The target was a tRNA methyltransferase from Bacillaceae, possibly a single domain of it.

Target sequence: MNLIKSVINNKINNITADELMKYAQQYSISLTNNEAVNIAGVLKGKKYDVFNDSERSVIIREISKIAGVKTAKEVNRLFLNLTRFG

Starting minibinder: EEEEEIFIELSDGGRRISITIDPKKKMVKIKFSFKVKDKNGNIIIKKGTLKAPLKEFKNQKENEDAIFDLILRAKKKMQEELKEIEEAEEQ

This is the structural model for those sequences.
């Protein structure tokens, strides 16, 4: 079992709007509080595996619908950093 | 006693992050290592260790958040080391 993958997936699937705003500020990503609330709602209880390329793409598409393509691209870069080195 | 390792295997180099949880010391420790090439083609292994206490967080959510933050810090450290090598190659 992969504890690191479990911790990352649990964080993403249970992330709160406040946490989203915190990370967005930390990484200089444009995100409104209303967008953060909507994104957190889409993720909660879905049990996404962000290490799975197809499931990660679903998450990014949902973020693009809520916060726009620019924000979604920046979040995708962060997800790739979390799941890969680079 | 609960050790788990994740091998983040990349075709251009071995990268590893492992978590060790020590219940007696109430600590979580993350070790990381990665291989990089210098400008002469030599393979250099970079390593690091990050620690955080478990009990300070007082519940499972806070412990998971602390572990997540340690993972982020480890990946950031690895990226900083890679950037230093890339900058040296550009000079």
């Amino acid at each position: 079992m992969n504890l690191i993958k479990s911790v990352i997936n649990n964080k993403i699937n249970n992330i709160t709007a406040d946490e989203l705003m915190k990370y967005a500020q930390q990484y200089s990503i444009s995100l409104t509080n209303n967008e953060a609330v909507n994104i957190a709602g889409v993720l909660k209880g879905k049990k996404y595996d962000v290490f799975n390329d197809s499931e990660r793409s679903v998450i990014i598409r949902e973020i693009s619908k809520i916060a726009g393509v620019k924000t979604a691209k920046e979040v995708n870069r962060l997800f790739l950093n979390l799941t890969r080195f680079g | 006693e609960e050790e788990e390792e994740i091998f983040i295997e990349l075709s251009d180099g071995g990268r590893r992050i492992s978590i060790t949880i020590d219940p007696k010391k109430k600590m979580v420790k993350i070790k990381f290592s990665f291989k990089v090439k210098d400008k002469n083609g030599n393979i250099i292994i970079k390593k690091g260790t990050l620690k955080a206490p478990l009990k300070e967080f007082k519940n499972q959510k806070e412990n998971e958040d602390a572990i997540f933050d340690l993972i982020l810090r480890a990946k950031k450290k690895m990226q900083e080391e890679l950037k230093e090598i890339e900058e040296a190659e550009e000079q």

All structures and binding outcomes described here were predicted by computation, not measured.

## Trial 1: Position 10

The first swap put asparagine in place of the binder's Leu10, a first-strand residue resting against target Phe85. Predicted affinity was essentially unchanged, and the starting design remained the incumbent. Asparagine only grazed Phe85, suggesting that the leucine contact was worth little in this pose.

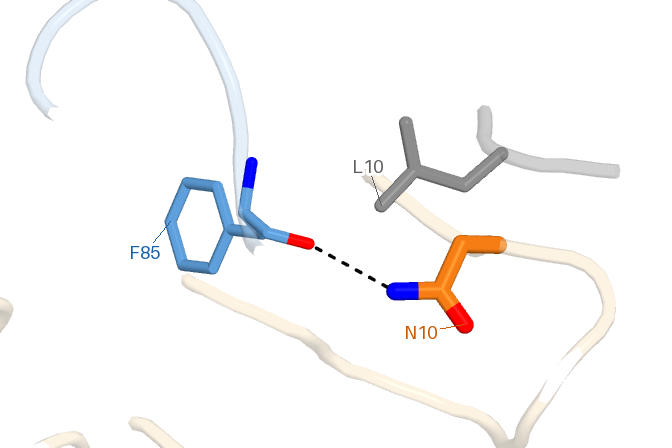
Asparagine (orange) in place of Leu10 (gray), with target Phe85 (blue). The close-ups each come from a single predicted structure, whose polar contacts are dashed; the text counts only contacts that most of the models share.

## Trial 2: Positions 4, 68, 71 and 82

The binder received serine in place of Glu4, isoleucine in place of Phe68, leucine in place of Ile71 and phenylalanine in place of Leu82. Loop residue Glu4 had hydrogen-bonded to the backbone of target Leu3. On the helix, Phe68 had nestled among target Val7, Ile8, Lys11, Tyr23 and Leu82, Ile71 had met target Ile4, and binder Leu82 had no steady partner.

The variant scored far below the incumbent and could not be placed reliably on the target. Losing the broad aromatic contact was a plausible cause, though not an isolated one.

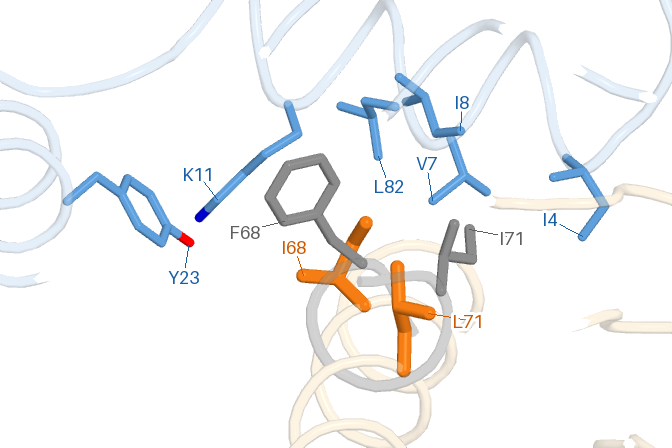
Isoleucine in place of Phe68 and leucine in place of Ile71, with target Ile4, Val7, Ile8, Lys11, Tyr23 and Leu82.

## Trial 3: Position 68

Leucine in place of binder Phe68 changed only the residue facing the patch around target Ile8 and Tyr23. Predicted affinity decreased, and the binding pose became uncertain. Hydrophobicity alone seemed insufficient; the patch probably favored the large, flat ring.

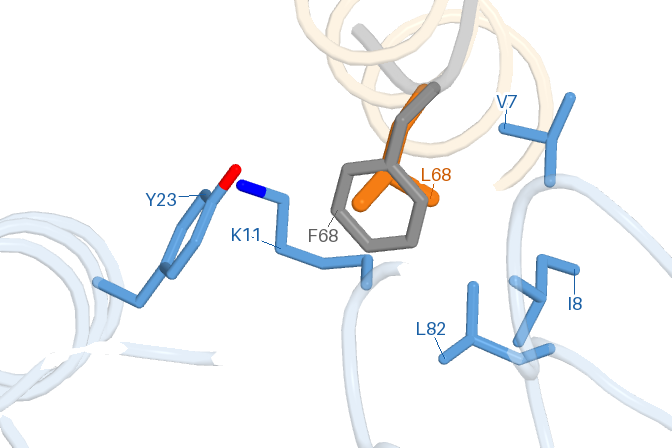
Leucine in place of Phe68, with target Val7, Ile8, Lys11, Tyr23 and Leu82.

## Trial 4: Positions 19, 68 and 72

This trial put arginine in place of the binder's Ile19, valine in place of Phe68 and glutamate in place of Leu72. Ile19, on the second strand, had touched target Ile4, while both helix residues had met target Tyr23. The variant was far less likely to bind, by the model, and had no dependable pose. Adding charges to a hydrophobic face while removing its ring probably spoiled the packing.

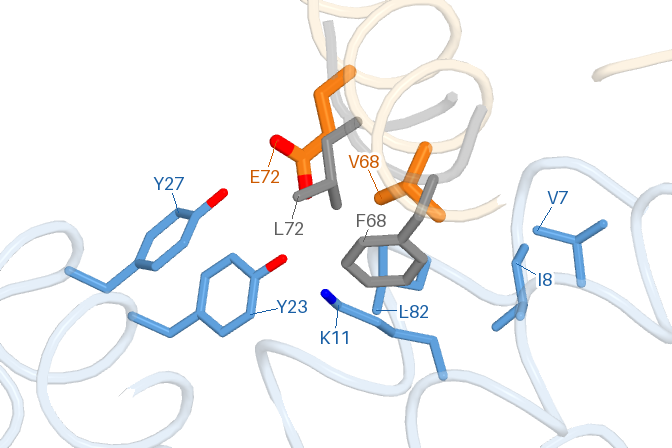
Valine in place of Phe68 and glutamate in place of Leu72, with target residues including Ile8, Tyr23 and Tyr27.

## Trial 5: Positions 6, 76 and 82

The binder took alanine in place of Ile6, methionine in place of Lys76 and glutamate in place of Leu82. Ile6, on the first strand, had lain against target Asn2, Leu3 and Ile4; the two helix residues had no steady contacts. Predicted affinity increased, and all three swaps were kept.

Met76 packed against target Tyr27, as binder Leu72 now did, and Glu82 formed a salt bridge with target Arg84. These gains apparently outweighed the contacts lost at position 6 and around target Phe85, although no swap could be credited alone.

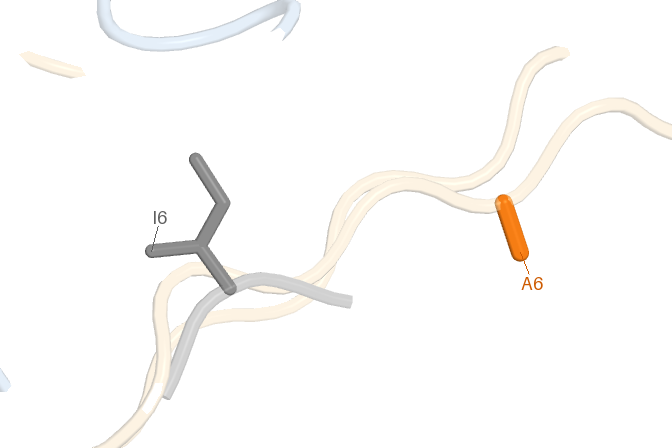
Alanine in place of Ile6, with the old binder laid onto the new pose and no target residue near enough to draw.

## Trial 6: Positions 9, 11 and 65

Next came valine in place of binder Glu9, asparagine in place of Ser11 and glutamate in place of Asp65. Both strand residues had brushed the target's C-terminal tail, while Asp65, on the helix, had formed a salt bridge with target Lys11. The variant scored below the incumbent, with no reliable pose. Glutamate's extra length may have suited the bridge poorly, but the strand swaps could also have been responsible.

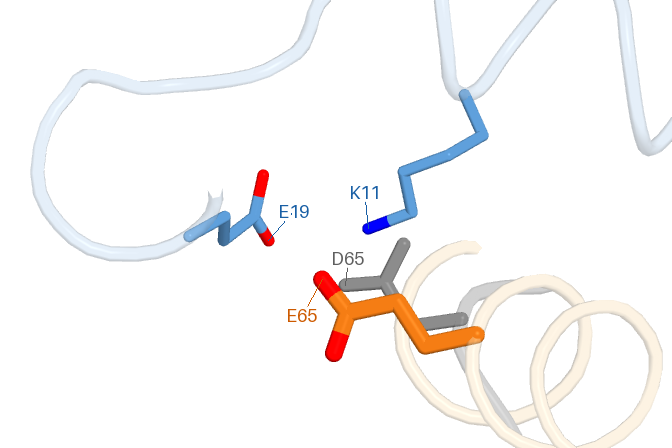
Glutamate in place of Asp65, with target Lys11 and Glu19.

## Trial 7: Positions 3, 8, 10 and 30

The binder swaps were proline in place of Glu3, alanine in place of Ile8, phenylalanine in place of Leu10 and valine in place of Ile30. Ile8 had grazed target Ile4, and Leu10 target Phe85 and Gly86; the others had no steady partners. By the model, this variant was more likely to bind, and it became the incumbent.

Of the new residues, only Ala8 held a contact, with target Phe85. Elsewhere, binder Ile17 and Lys75 engaged target Gly86, and binder Ile19 reached target Leu3, suggesting that the interface had resettled.

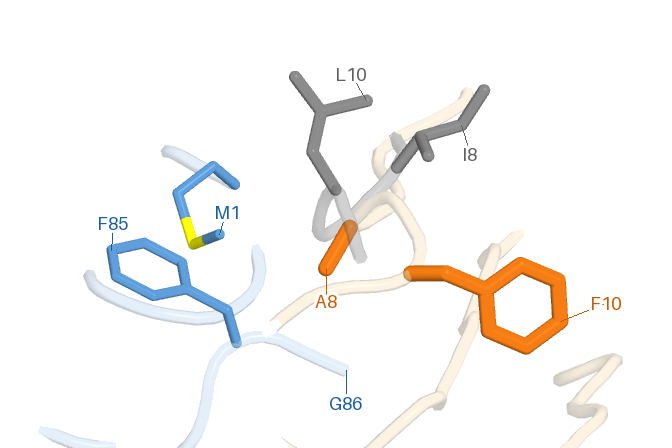
Alanine in place of Ile8 and phenylalanine in place of Leu10, with target Met1, Phe85 and Gly86 and the old binder overlaid on the new pose.

## Trial 8: Positions 6 and 65

Serine went in place of binder Ala6, which had skimmed the target's N-terminus, and isoleucine in place of Asp65, the partner of target Lys11. Predicted affinity decreased sharply, and no trustworthy pose emerged. Isoleucine could not form the salt bridge, a likely cost, though serine may have contributed.

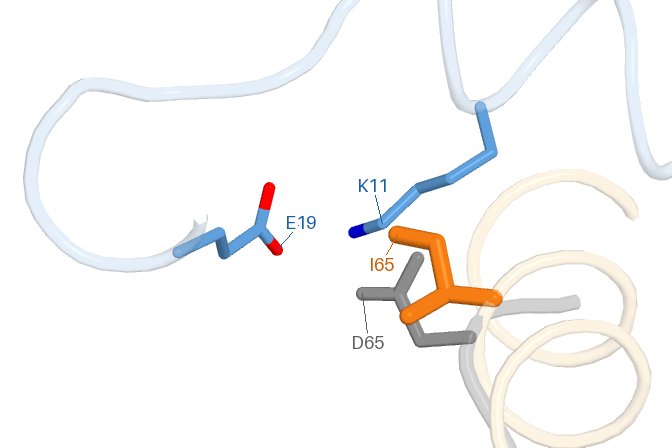
Isoleucine in place of Asp65, with target Lys11 and Glu19.

## Trial 9: Positions 15, 16, 61 and 64

The binder's second strand received glutamine in place of Arg15 and tyrosine in place of Arg16; its helix received histidine in place of Lys61 and serine in place of Glu64. Arg15 and Glu64 had hydrogen-bonded to target Asn81 and Asn10, respectively. Arg16 had grazed target Gly86, and Lys61 had sat near target Lys11.

The variant scored below the incumbent. Both hydrogen bonds disappeared, as did contacts with target Gly86, probably outweighing any relief of repulsion between the lysines.

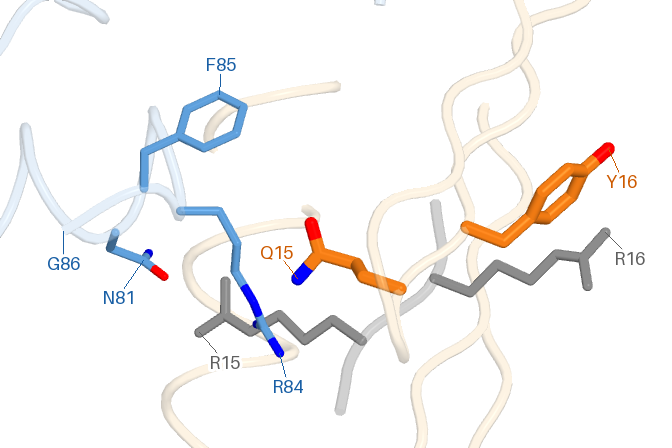
Glutamine in place of Arg15 and tyrosine in place of Arg16, with target Asn81, Arg84, Phe85 and Gly86.

## Trial 10: Position 16

Glutamine in place of binder Arg16 altered a residue in only faint contact with target Gly86. Predicted affinity decreased. Glutamine touched Gly86 just as lightly, so the contacts offered no explanation.

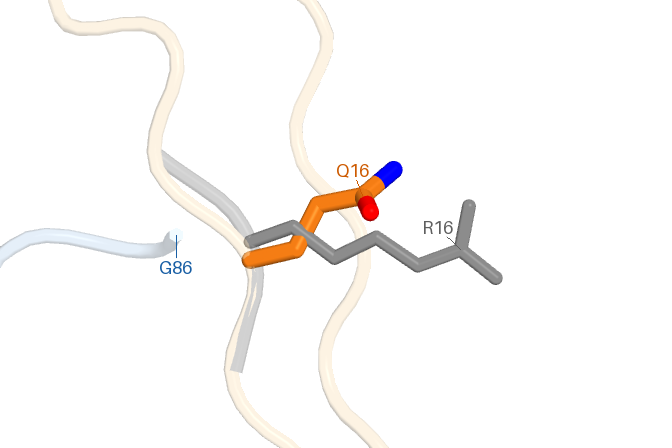
Glutamine in place of Arg16, with target Gly86.

## Trial 11: Positions 10, 32 and 90

This trial put leucine in place of binder Phe10, valine in place of Phe32 and alanine in place of Glu90. None of the old residues had steadily touched the target. The result scored below the incumbent.

Leu10 gained packing against target Asn2, Ile4, Lys5 and Phe85, but binder Arg15 lost its hydrogen bond to target Asn81. Shrinking Phe32, on the third strand, may also have weakened the binder's fold.

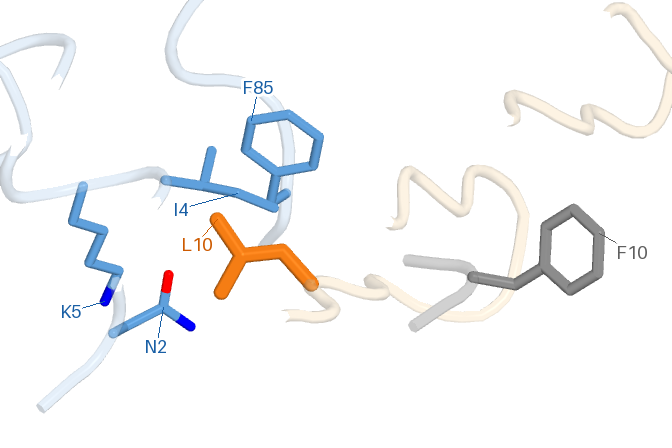
Leucine in place of Phe10, with target Asn2, Ile4, Lys5 and Phe85 and the old binder overlaid on the new pose.

## Trial 12: Positions 2 and 34

Proline in place of Glu2 and aspartate in place of Phe34 changed binder residues without steady target contacts. The variant was much less likely to bind, by the model. Its helix gained polar contacts, but its second strand lost hold of target Asn81 and Gly86. Replacing a third-strand aromatic with a charge may have disturbed the binder's core.

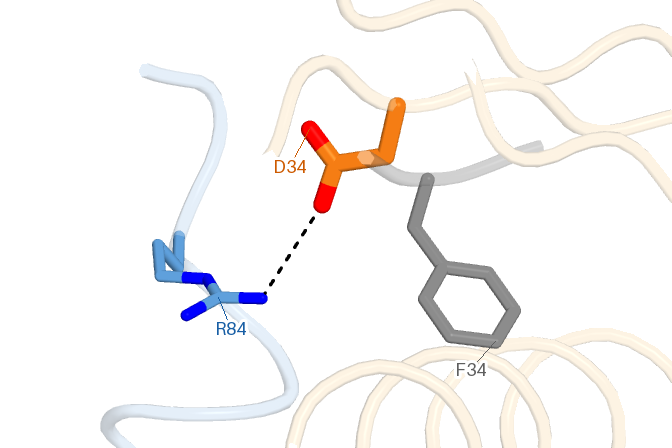
Aspartate in place of Phe34, with target Arg84.

## Trial 13: Positions 7, 15 and 68

The binder took leucine in place of Phe7, isoleucine in place of Arg15 and methionine in place of Phe68. These had respectively brushed target Met1, hydrogen-bonded to target Asn81 and covered the patch around target Tyr23. Predicted affinity decreased greatly, leaving the pose unresolved. This fitted a need for the ring at 68, without isolating it.

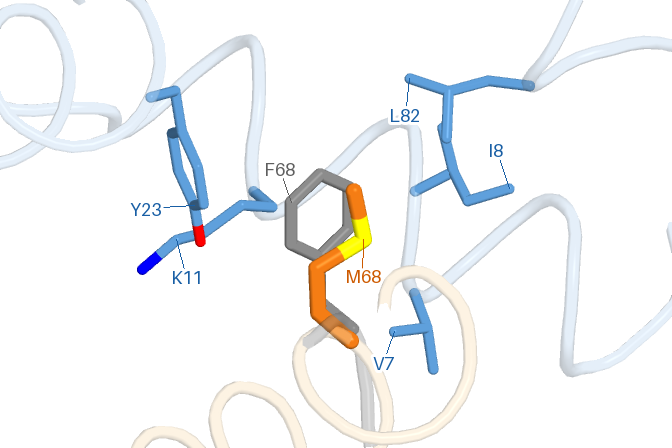
Methionine in place of Phe68, with target Val7, Ile8, Lys11, Tyr23 and Leu82.

## Trial 14: Positions 10 and 19

Leucine went in place of both binder Phe10, which had no steady partner, and Ile19, which had rested on target Leu3 and Ile4. The variant scored far above the incumbent and replaced it.

Leu19 kept those contacts, while Leu10 met target Asn2, Ile4 and Lys5. Binder Ala8 reached target Leu3 and Ile4, and the backbone of binder Glu9 hydrogen-bonded to target Asn2. The sheet apparently fitted the target's N-terminus better. Since Leu10 also appeared in trial 11, it may have needed Leu19, or been masked there by the other swaps.

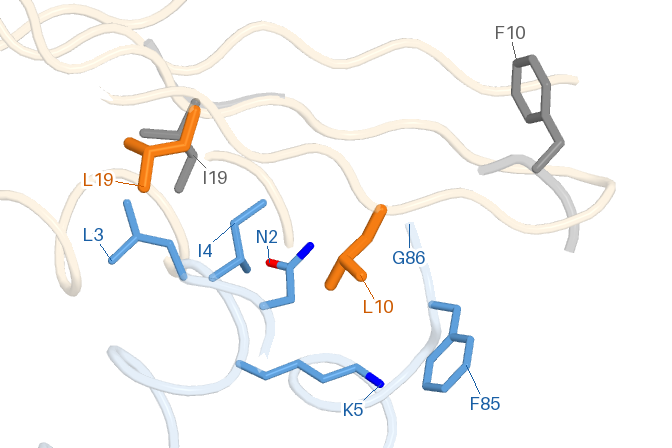
Leucines in place of Phe10 and Ile19, with target Asn2 to Lys5, Phe85 and Gly86 and the old binder overlaid on the new pose.

## Trial 15: Position 73

Proline was put in place of Arg73, a binder helix residue with no steady target contact. Predicted affinity increased, and the swap was carried forward.

Proline only grazed target Tyr27, but binder Glu64 gained a hydrogen bond to target Asn10 and binder Asp69 a salt bridge to target Lys22, while some other helix contacts lapsed. Proline usually disrupts helices; here a kink may have repositioned this one favorably.

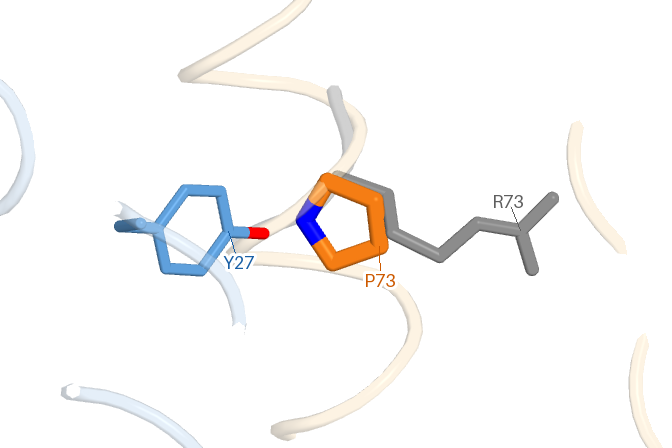
Proline in place of Arg73, with target Tyr27.

## Trial 16: Positions 11, 71 and 72

The binder received aspartate in place of Ser11, asparagine in place of Ile71 and methionine in place of Leu72. Ser11 had skimmed the target's tail, Ile71 had met target Val7 and Ile8, and Leu72 target Tyr23 and Tyr27. The variant scored far below the incumbent and lacked a reliable pose. Polar asparagine on a hydrophobic surface was a likely, though unproven, cause.

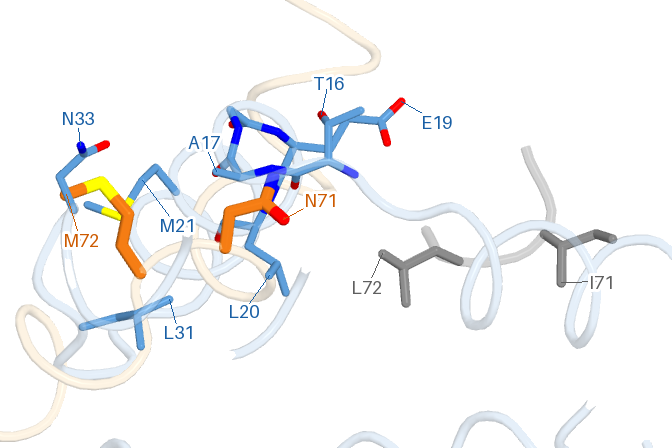
Asparagine in place of Ile71 and methionine in place of Leu72, overlaid on the earlier pose, with target Thr16 to Met21, Leu31 and Asn33.

## Trial 17: Positions 17 and 67

Methionine went in place of binder Ile17, which had touched target Gly86, and alanine in place of Ile67, which had leaned on target Val7. By the model, binding became less likely. Met17 added a contact with target Ile4, but Ala67 hardly reached Val7, perhaps the greater effect.

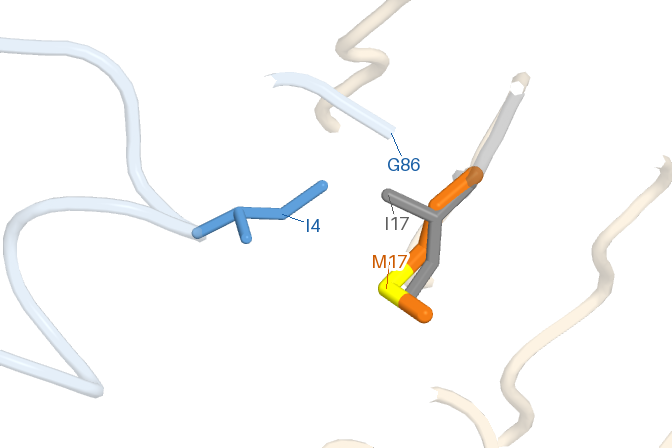
Methionine in place of Ile17, with target Ile4 and Gly86.

## Trial 18: Position 12

Lysine was put in place of Asp12, a binder loop residue that had formed a salt bridge with target Arg84 and both packing and a backbone hydrogen bond with target Phe85. Predicted affinity decreased. The Phe85 contacts survived but the bridge did not, pointing to the negative charge as the useful feature.

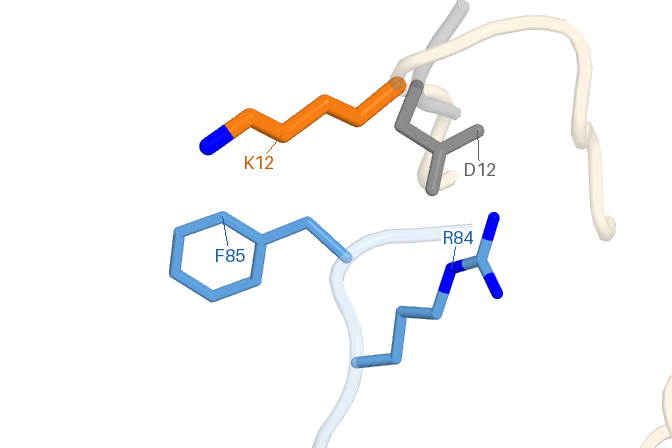
Lysine in place of Asp12, with target Arg84 and Phe85.

## The final design

The best design came from trial 15 and scored far above the start. It carried Pro3, Ala6, Ala8, Leu19, Val30, Pro73, Met76 and Glu82, with Leu10 restored.

Final sequence: EEPEEAFAELSDGGRRISLTIDPKKKMVKVKFSFKVKDKNGNIIIKKGTLKAPLKEFKNQKENEDAIFDLILPAKMKMQEEEKEIEEAEEQ

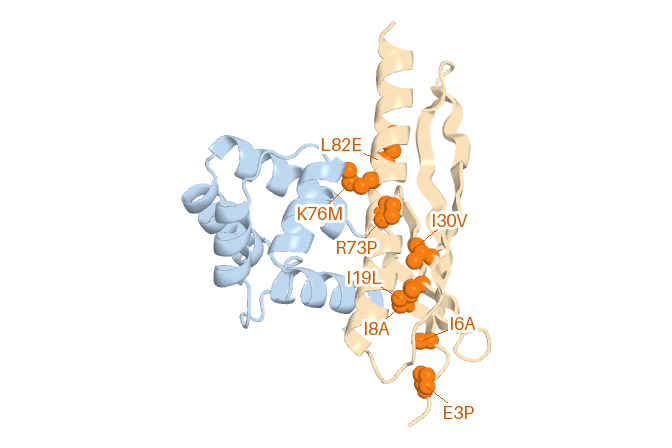
The final complex, with the target pale blue, the binder pale orange and side chains that differ from the start as orange spheres.

The predictions favored a hydrophobic helix face on the binder: aromatic Phe68, flanked by Ile67, Ile71, Leu72 and Met76, covering target Val7, Ile8, Tyr23 and Tyr27. Alongside it, they favored small Ala8 and aliphatic Leu10 and Leu19 on the binder's sheet, against the target's N-terminus, and proline at helix position 73.

Around this center, the favored binder offered acidic side chains to the target's basic ones: Asp65 to target Lys11, Asp69 to target Lys22, and Asp12 and Glu82 to target Arg84. The binder's long Arg15 and Lys75 supplied hydrogen bonds to the target's C-terminal end.

Single swaps argued against replacing the binder's Phe68 ring, reversing the charge of Asp12 or exchanging Arg16 for glutamine. Less directly, combined swaps warned against altering Asp65, putting polar groups on the hydrophobic face, trimming Ile67, or removing Phe32 and Phe34, which may have supported the fold.